User: The target is a RidA family protein with this sequence: MTSDAVRRVQGTNPWEETLGSARAVAAGDRVLVAGTTAFRGDVLYGEGDPYEQTKVAFTSALEAIGEFGLGIGSVIRTRLHLAHARDVDAAGRAHKELFDAVRPVTTLLVVEGFVDSRVLVSVELEAFRGAVTS

The starting design is a 69-residue minibinder: NSWRAYALELADHYVRRIREYEEAGTEEGRRDARAKRNSAALSLNIFGNMYGEEAKEEYLRELERRLGQ

This is the structural model for those sequences.
């Protein structure tokens, strides 16, 4: 329990160095994934499209928990931060399509915006080892 | 269009994970590699459901080409 209980992975987002943060952290049975957008490297997928941005962002976040051996069935919490209230229905549909069989606890907020104004959605998720939907 | 680069990236990633699984020399390493392979497969499945049949055909063709079949 005391040593090596926490594992951290770095990603390629330059903000990780600027903020002193990690891409994802595994602590015991819990894995947390940092705020994730639809950027993959320098390319934003789904520009102008909150549905596509939501799906791409969650796909990337799910890849991060895959580094710790967890899949979508282990997700127990999601958060969505939207740049515009008008995008709630599109982001919600994307979330439901991914997580309807999983049913994580979810918070959706409308925020003032993001550093890059083309970003419409940023997401977070948390997974728990041993959580399985059935 | 814009999804083609993404499809190729995901296919490449999945192939890499398959090879890591095939090359694993310990039970722990094999278990770890299997989990990562399964995660990459999920990413392809989500991608295919999002972009449709043409996108699925594109990455399946790339998988076949890279796996040497």
């Amino acid at each position: 329990m005391t040593s090596d209980a926490v594992r951290r992975v770095q990603g390629t987002n330059p903000w990780e160095e600027t903020l002193g943060s990690a891409r994802a952290v595994a602590a015991g049975d819990r894995v947390l994934v940092a705020g994730t957008t639809a950027f993959r490297g320098d390319v934003l997928y789904g520009e102008g499209d909150p549905y596509e941005q939501t799906k791409v962002a969650f796909t990337s976040a799910l890849e991060a928990i895959g580094e710790f051996g967890l899949g979508i069935g282990s997700v127990i919490r999601t958060r969505l931060h939207l740049a515009h209230a008008r995008d709630v229905d599109a982001a919600g549909r994307a979330h439901k399509e991914l997580f309807d069989a999983v049913r994580p606890v979810t918070t959706l907020l409308v925020v003032e915006g993001f550093v890059d104004s083309r970003v419409l959605v940023s997401v977070e998720l948390e997974a728990f080892r041993g959580a399985v939907t059935s | 269009n814009s999804w083609r680069a993404y499809a190729l990236e995901l296919a490449d990633h999945y192939v890499r994970r398959i090879r890591e699984y095939e090359e694993a020399g310990t039970e722990e390493g094999r278990r770890d590699a299997r989990a990562k392979r399964n995660s990459a497969a999920l990413s392809l499945n989500i991608f295919g459901n999002m972009y449709g049949e043409e996108a699925k055909e594109e990455y399946l063709r790339e998988l076949e080409r890279r796996l040497g079949q």

What is the binding site like?

Advisor: It is mostly helical. The target presents charged side chains (Glu52, Lys55, Glu63, Glu67) beside nonpolar ones (Val56, Leu62, Ile72, Leu98), with Arg40 and Tyr45 in loops. The binder meets it with helices 1 and 2. All structures and binding outcomes here are computed predictions, not experimental measurements.

User: Take the starting design as the current lead. Is binding enhanced by p.Tyr6Asp?

Advisor: No, it is predicted to be greatly diminished. Tyr6, in binder helix 1, rests against target Arg40, Tyr45 and Val56. With aspartate, no reliable binding pose emerges. A short, charged side chain probably cannot cover the surface that the ring does.

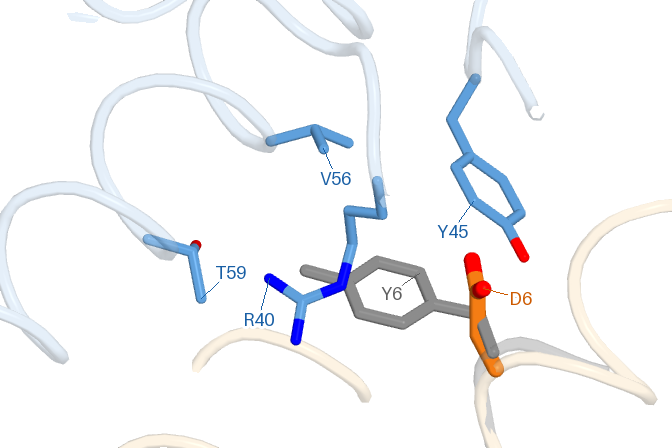
The p.Tyr6Asp variant laid onto the earlier pose, with the old side chain gray, the new one orange, and target Arg40, Tyr45, Val56 and Thr59 blue. The close-ups each come from a single predicted structure, whose polar contacts are dashed; a bond that most other predictions lack is treated as absent in the text.

User: Is p.Tyr6Ser worse at binding than the current lead?

Advisor: Yes, far worse in the prediction, and the binder's placement is again uncertain. Serine is neutral, so aspartate's charge is unlikely to be the whole problem. Both replacements remove the ring that lies against target Arg40, Tyr45 and Val56.

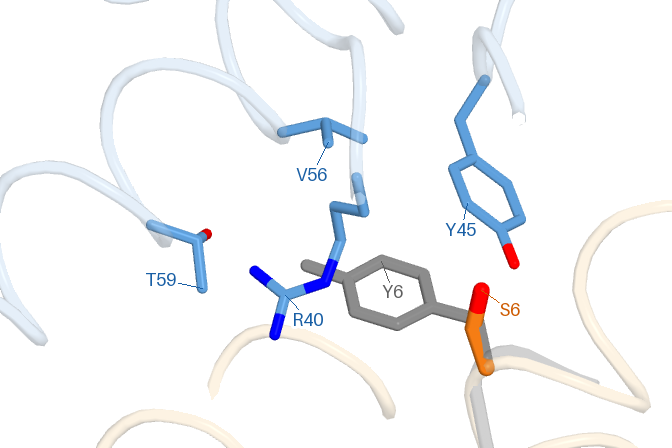
The p.Tyr6Ser variant laid onto the earlier pose, with target Arg40, Tyr45, Val56 and Thr59.

User: How would p.Glu9Leu change the interaction?

Advisor: It is expected to weaken it. Glu9, in binder helix 1, forms a salt bridge with target Arg40. Leucine has no charge to offer the arginine, which may be why this variant has no dependable pose.

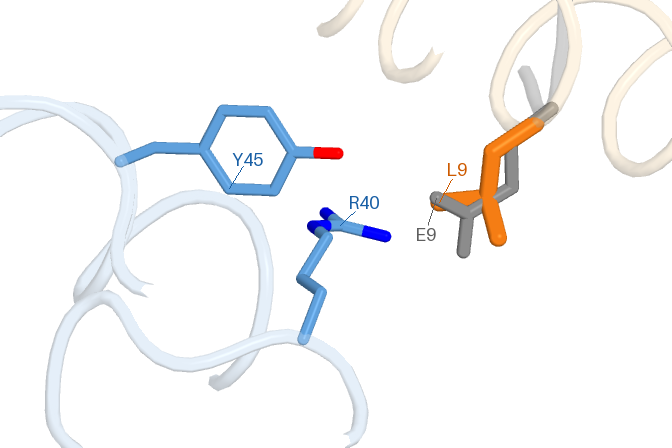
The p.Glu9Leu replacement with target Arg40 and Tyr45.

User: How would you describe the impact of p.Ser43Tyr with p.Ile46Leu?

Advisor: Strongly negative, by prediction. In binder helix 2, Ser43 hydrogen-bonds to target Glu63, and Ile46 sits against target Leu98. The variant cannot be placed with confidence. Tyrosine may crowd the interface, or leucine's different branching may fit poorly, but their effects cannot be separated here.

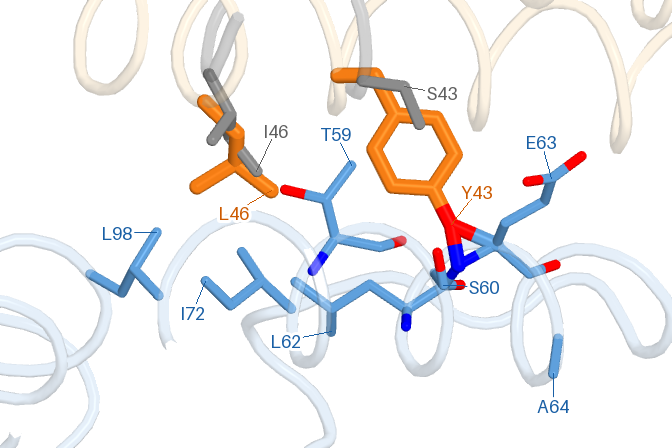
The p.Ser43Tyr and p.Ile46Leu replacements with target Thr59, Ser60, Leu62, Glu63, Ala64, Ile72 and Leu98.

User: Say we put p.Glu9Asp and p.Leu42Gly into the binder. Gain, loss, or no real change?

Advisor: No real change is predicted, so the current lead stays. Binder Asp9 keeps the salt bridge to target Arg40 and also packs against it. Alongside the leucine result, this suggests that charge matters more than length at position 9.

In helix 2, glycine gives up Leu42's contact with target Ile72. Elsewhere, binder Ser43 loses its hold on target Glu63, while binder Tyr21 gains a hydrogen bond to target Glu67. These shifts may offset one another.

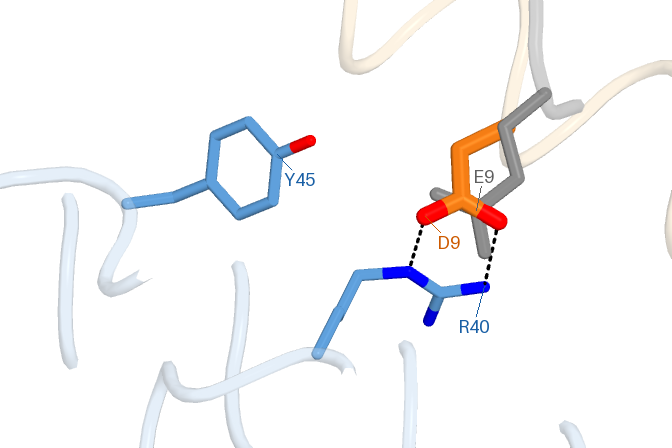
The p.Glu9Asp replacement with target Arg40 and Tyr45.

User: Does p.Ser39Tyr enhance binding?

Advisor: No, computed binding is sharply diminished. Ser39, in binder helix 2, only grazes target Leu62, Glu63 and Gly66, and tyrosine leaves the binder without a convincing pose. Light contact need not mean spare room: the helices may lie too close for a ring.

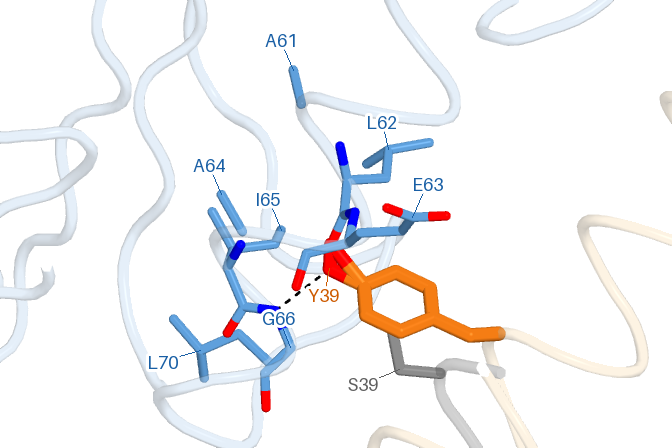
The p.Ser39Tyr replacement with target Ala61, Leu62, Glu63, Ala64, Ile65, Gly66 and Leu70.

User: Is the variant combining p.Tyr6Arg and p.Lys36Tyr worse than the current lead?

Advisor: Yes, it is predicted to be far worse. It replaces both the ring against target Arg40, Tyr45 and Val56 and the helix 2 lysine that forms a salt bridge with target Glu67, and no trustworthy pose results. Losing binder Tyr6 could be enough, given the earlier variants, so this says little about position 36.

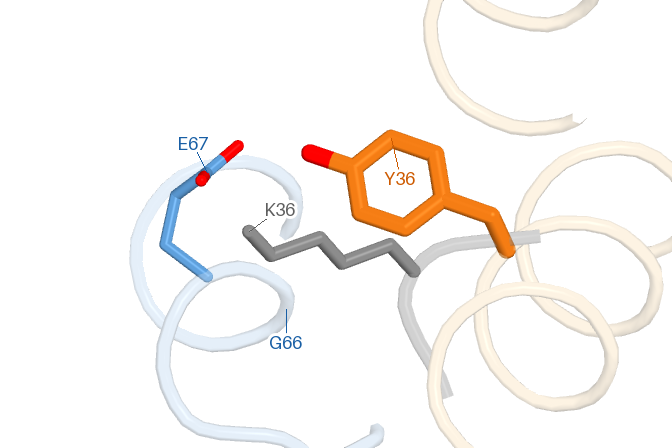
The p.Lys36Tyr replacement, with the variant laid onto the earlier pose beside target Gly66 and Glu67.

User: How would p.Lys36Tyr with p.Gly68Ser change the interaction?

Advisor: It would strengthen it greatly, according to the prediction, and this variant becomes the current lead. Binder position 36 trades its salt bridge for a hydrogen bond to the same target Glu67, and the ring lies across target Glu63, Gly66 and Glu67. Glycine has no side chain, so it may offer the ring a flat resting place.

Binder His13 and Tyr21 gain hydrogen bonds to target Glu63 and Glu67 respectively. Binder Tyr14 also meets that Glu63, while Ser43 lets go of it. Position 68, in binder helix 3, has no lasting target contact before or after. The contacts point toward Tyr36, but neither replacement is tested alone, and both carry forward.

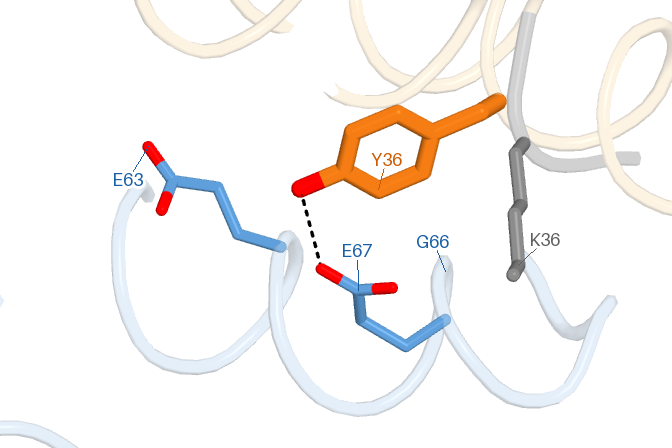
The p.Lys36Tyr replacement with target Glu63, Gly66 and Glu67.

User: What impact would you expect from p.Ile46Val?

Advisor: A large negative one is predicted. Like isoleucine, valine touches target Lys55 and Leu98. The losses appear elsewhere: binder His13 no longer hydrogen-bonds to target Glu63, and binder Tyr36 loses its hydrogen bond and packing with target Glu67. Removing a single methyl group may change how the whole binder sits.

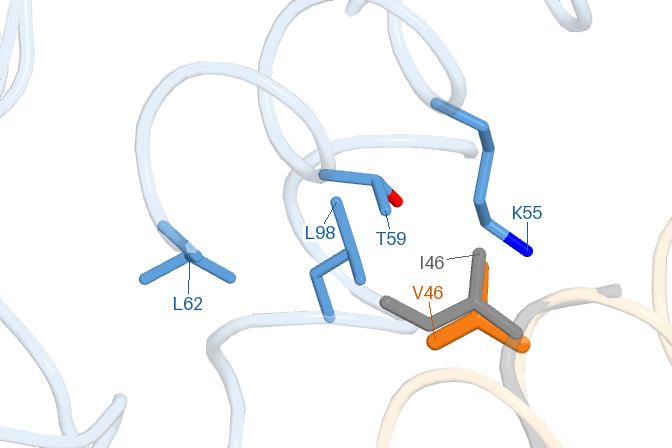
The p.Ile46Val replacement with target Lys55, Thr59, Leu62 and Leu98.

User: Suppose we introduce p.Tyr6Trp. Gain, loss, or no real change?

Advisor: A heavy predicted loss. Tyrosine's fit against target Arg40, Tyr45 and Val56 gives way to an uncertain pose, so being aromatic seems insufficient. With aspartate, serine and arginine also faring badly, this spot probably suits tyrosine's particular size and shape.

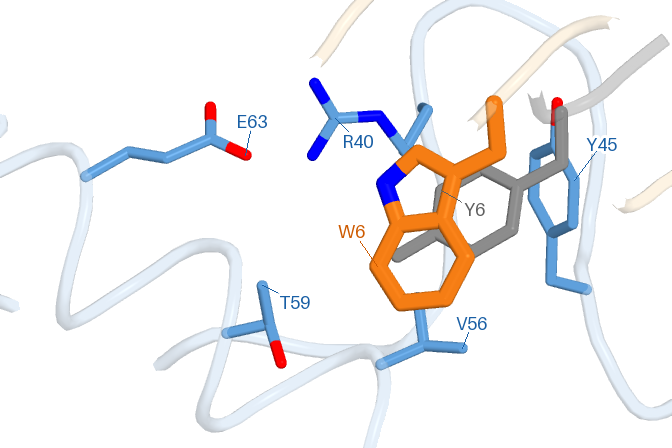
The p.Tyr6Trp replacement with target Arg40, Tyr45, Val56, Thr59 and Glu63.

User: Is binding enhanced by p.Ser2Asp together with p.Tyr14Glu?

Advisor: No, modelled binding is much diminished. In binder helix 1, Ser2 brushes target Tyr45 and Tyr14 leans on target Glu63. The variant has no well-defined placement. A glutamate near Glu63 could be repelled, though the new aspartate may also contribute.

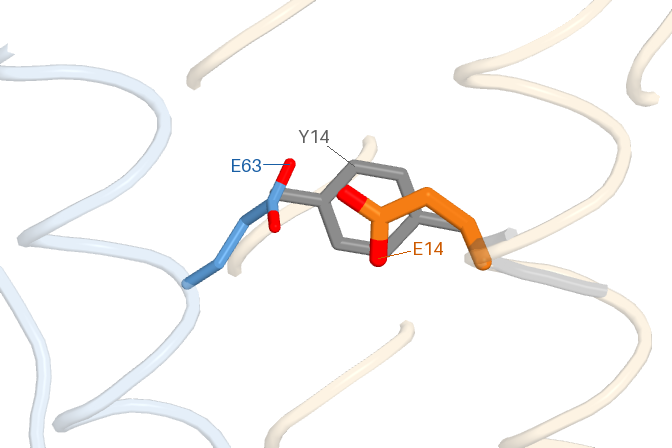
The p.Tyr14Glu replacement, with the variant laid onto the earlier pose beside target Glu63.

User: Does p.Ser39Trp bind worse than the current lead?

Advisor: Yes, far worse by prediction. Where serine makes only glancing contact, tryptophan presses against target Leu62, Ile65, Gly66, Leu70, Gly71 and Ile72 and hydrogen-bonds to the Leu70 backbone. Binder Tyr14 also gains a hydrogen bond to target Glu63. These added contacts do not explain the loss. Since tyrosine also fares poorly here, accommodating bulk may cost more than it returns.

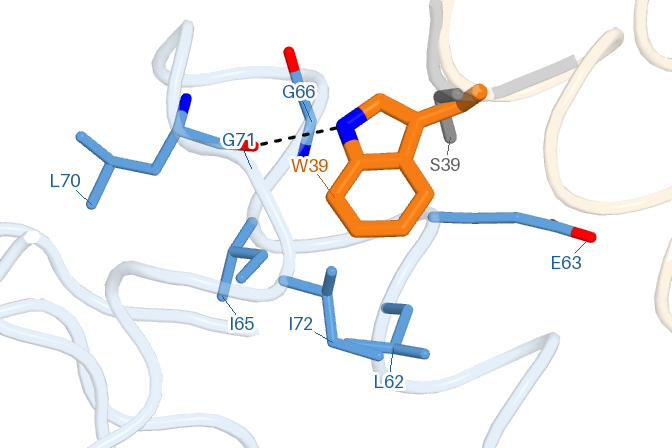
The p.Ser39Trp replacement with target Leu62, Glu63, Ile65, Gly66, Leu70, Gly71 and Ile72.

User: What would p.Tyr14Arg do to the interaction?

Advisor: It is expected to weaken it severely. Binder Tyr14 packs against target Glu63, and although arginine could in principle pair with that glutamate, no reliable pose appears. Variants with either charge at position 14 fare badly, suggesting that the ring's packing is what matters.

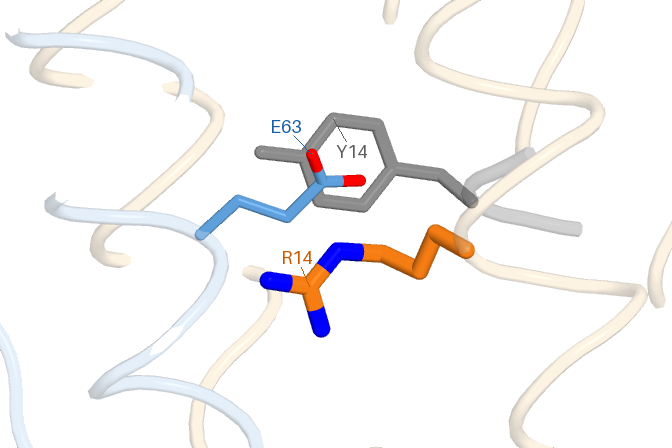
The p.Tyr14Arg replacement with target Glu63.

User: How would you describe the impact of p.Glu23Ala?

Advisor: Positive, in the prediction, and this variant becomes the current lead. Neither side chain at this helix 1 position keeps contact with the target, so contacts do not explain the gain. Alanine favors helices, and removing a negative charge might ease approach to an acidic site, but both ideas are conjecture.

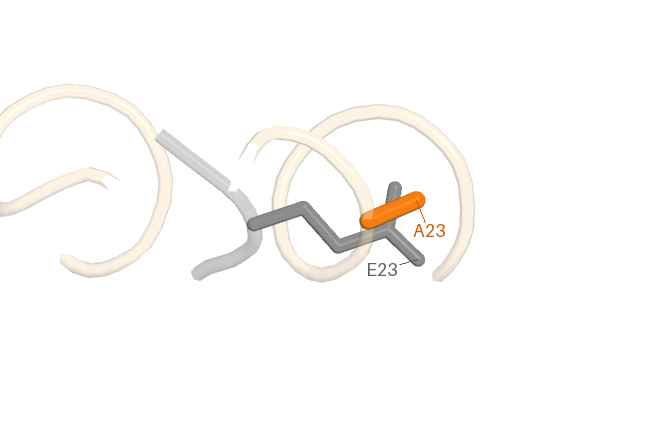
The p.Glu23Ala replacement, with no target residue close enough to be drawn.

User: Say we add p.Asp32His. Gain, loss, or no real change?

Advisor: A predicted gain, so it joins the current lead. Asp32, in binder helix 2, has no sustained target contact, whereas histidine just reaches target Glu67. So faint a touch may matter less than removing a negative charge near that glutamate.

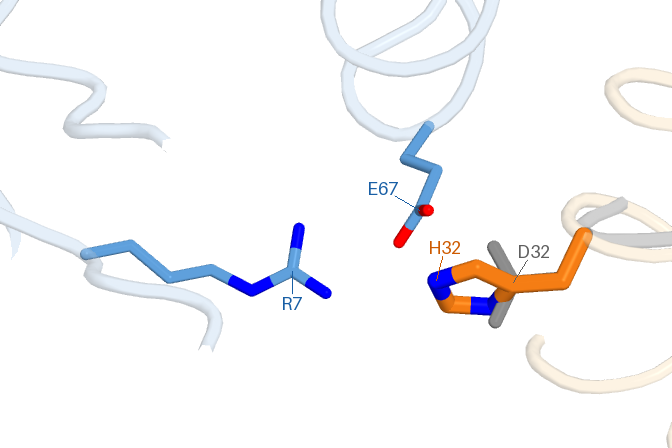
The p.Asp32His replacement with target Arg7 and Glu67.

User: Is binding enhanced by p.Tyr51Arg in the binder?

Advisor: No, it is predicted to fall steeply. Binder Tyr51, in helix 2, both packs against and hydrogen-bonds to target Glu52, while the arginine variant has no clear pose. As at position 14, an opposite charge seems a poor substitute for a ring lying against a glutamate.

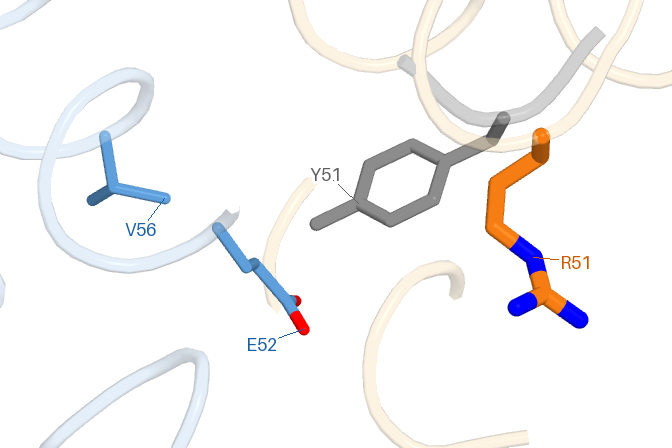
The p.Tyr51Arg variant laid onto the earlier pose, with target Glu52 and Val56.

User: Which design is best overall?

Advisor: The one carrying p.Glu23Ala, p.Asp32His, p.Lys36Tyr and p.Gly68Ser. It is predicted to bind far better than the start, with a confidently modelled interface.

Its sequence is: NSWRAYALELADHYVRRIREYEAAGTEEGRRHARAYRNSAALSLNIFGNMYGEEAKEEYLRELERRLSQ

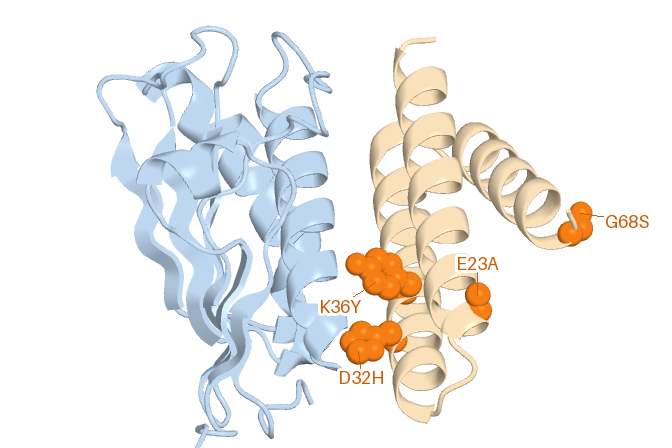
The whole final complex, with the target pale blue, the binder pale orange, and side chains that differ from the start as orange spheres.

User: So what does this target want from a binder?

Advisor: On binder helix 1, the predictions favor tyrosine at position 6 against target Arg40, Tyr45 and Val56, and an acidic side chain at 9 to pair with that arginine, which binder Leu10 also touches. Binder His13 and Tyr14 supply rings that pack against and hydrogen-bond to target Glu63.

On helix 2, the favored design has tyrosine at 36 over target Glu63 and Glu67, a small residue at 39, isoleucine at 46 against target Lys55, Thr59 and Leu98, and tyrosine at 51 on target Glu52. Binder Leu42 meets target Leu62, and binder Met50 meets the target's own Tyr51, Glu52 and Lys55, though neither is varied alone. Outside the main contacts, the predictions prefer alanine at 23 and histidine at 32 to acidic residues.

They disfavor replacing binder Tyr6, removing the charge at 9, putting a bulky ring at 39, shortening Ile46, and exchanging Tyr14 or Tyr51 for arginine, even though each faces a target glutamate.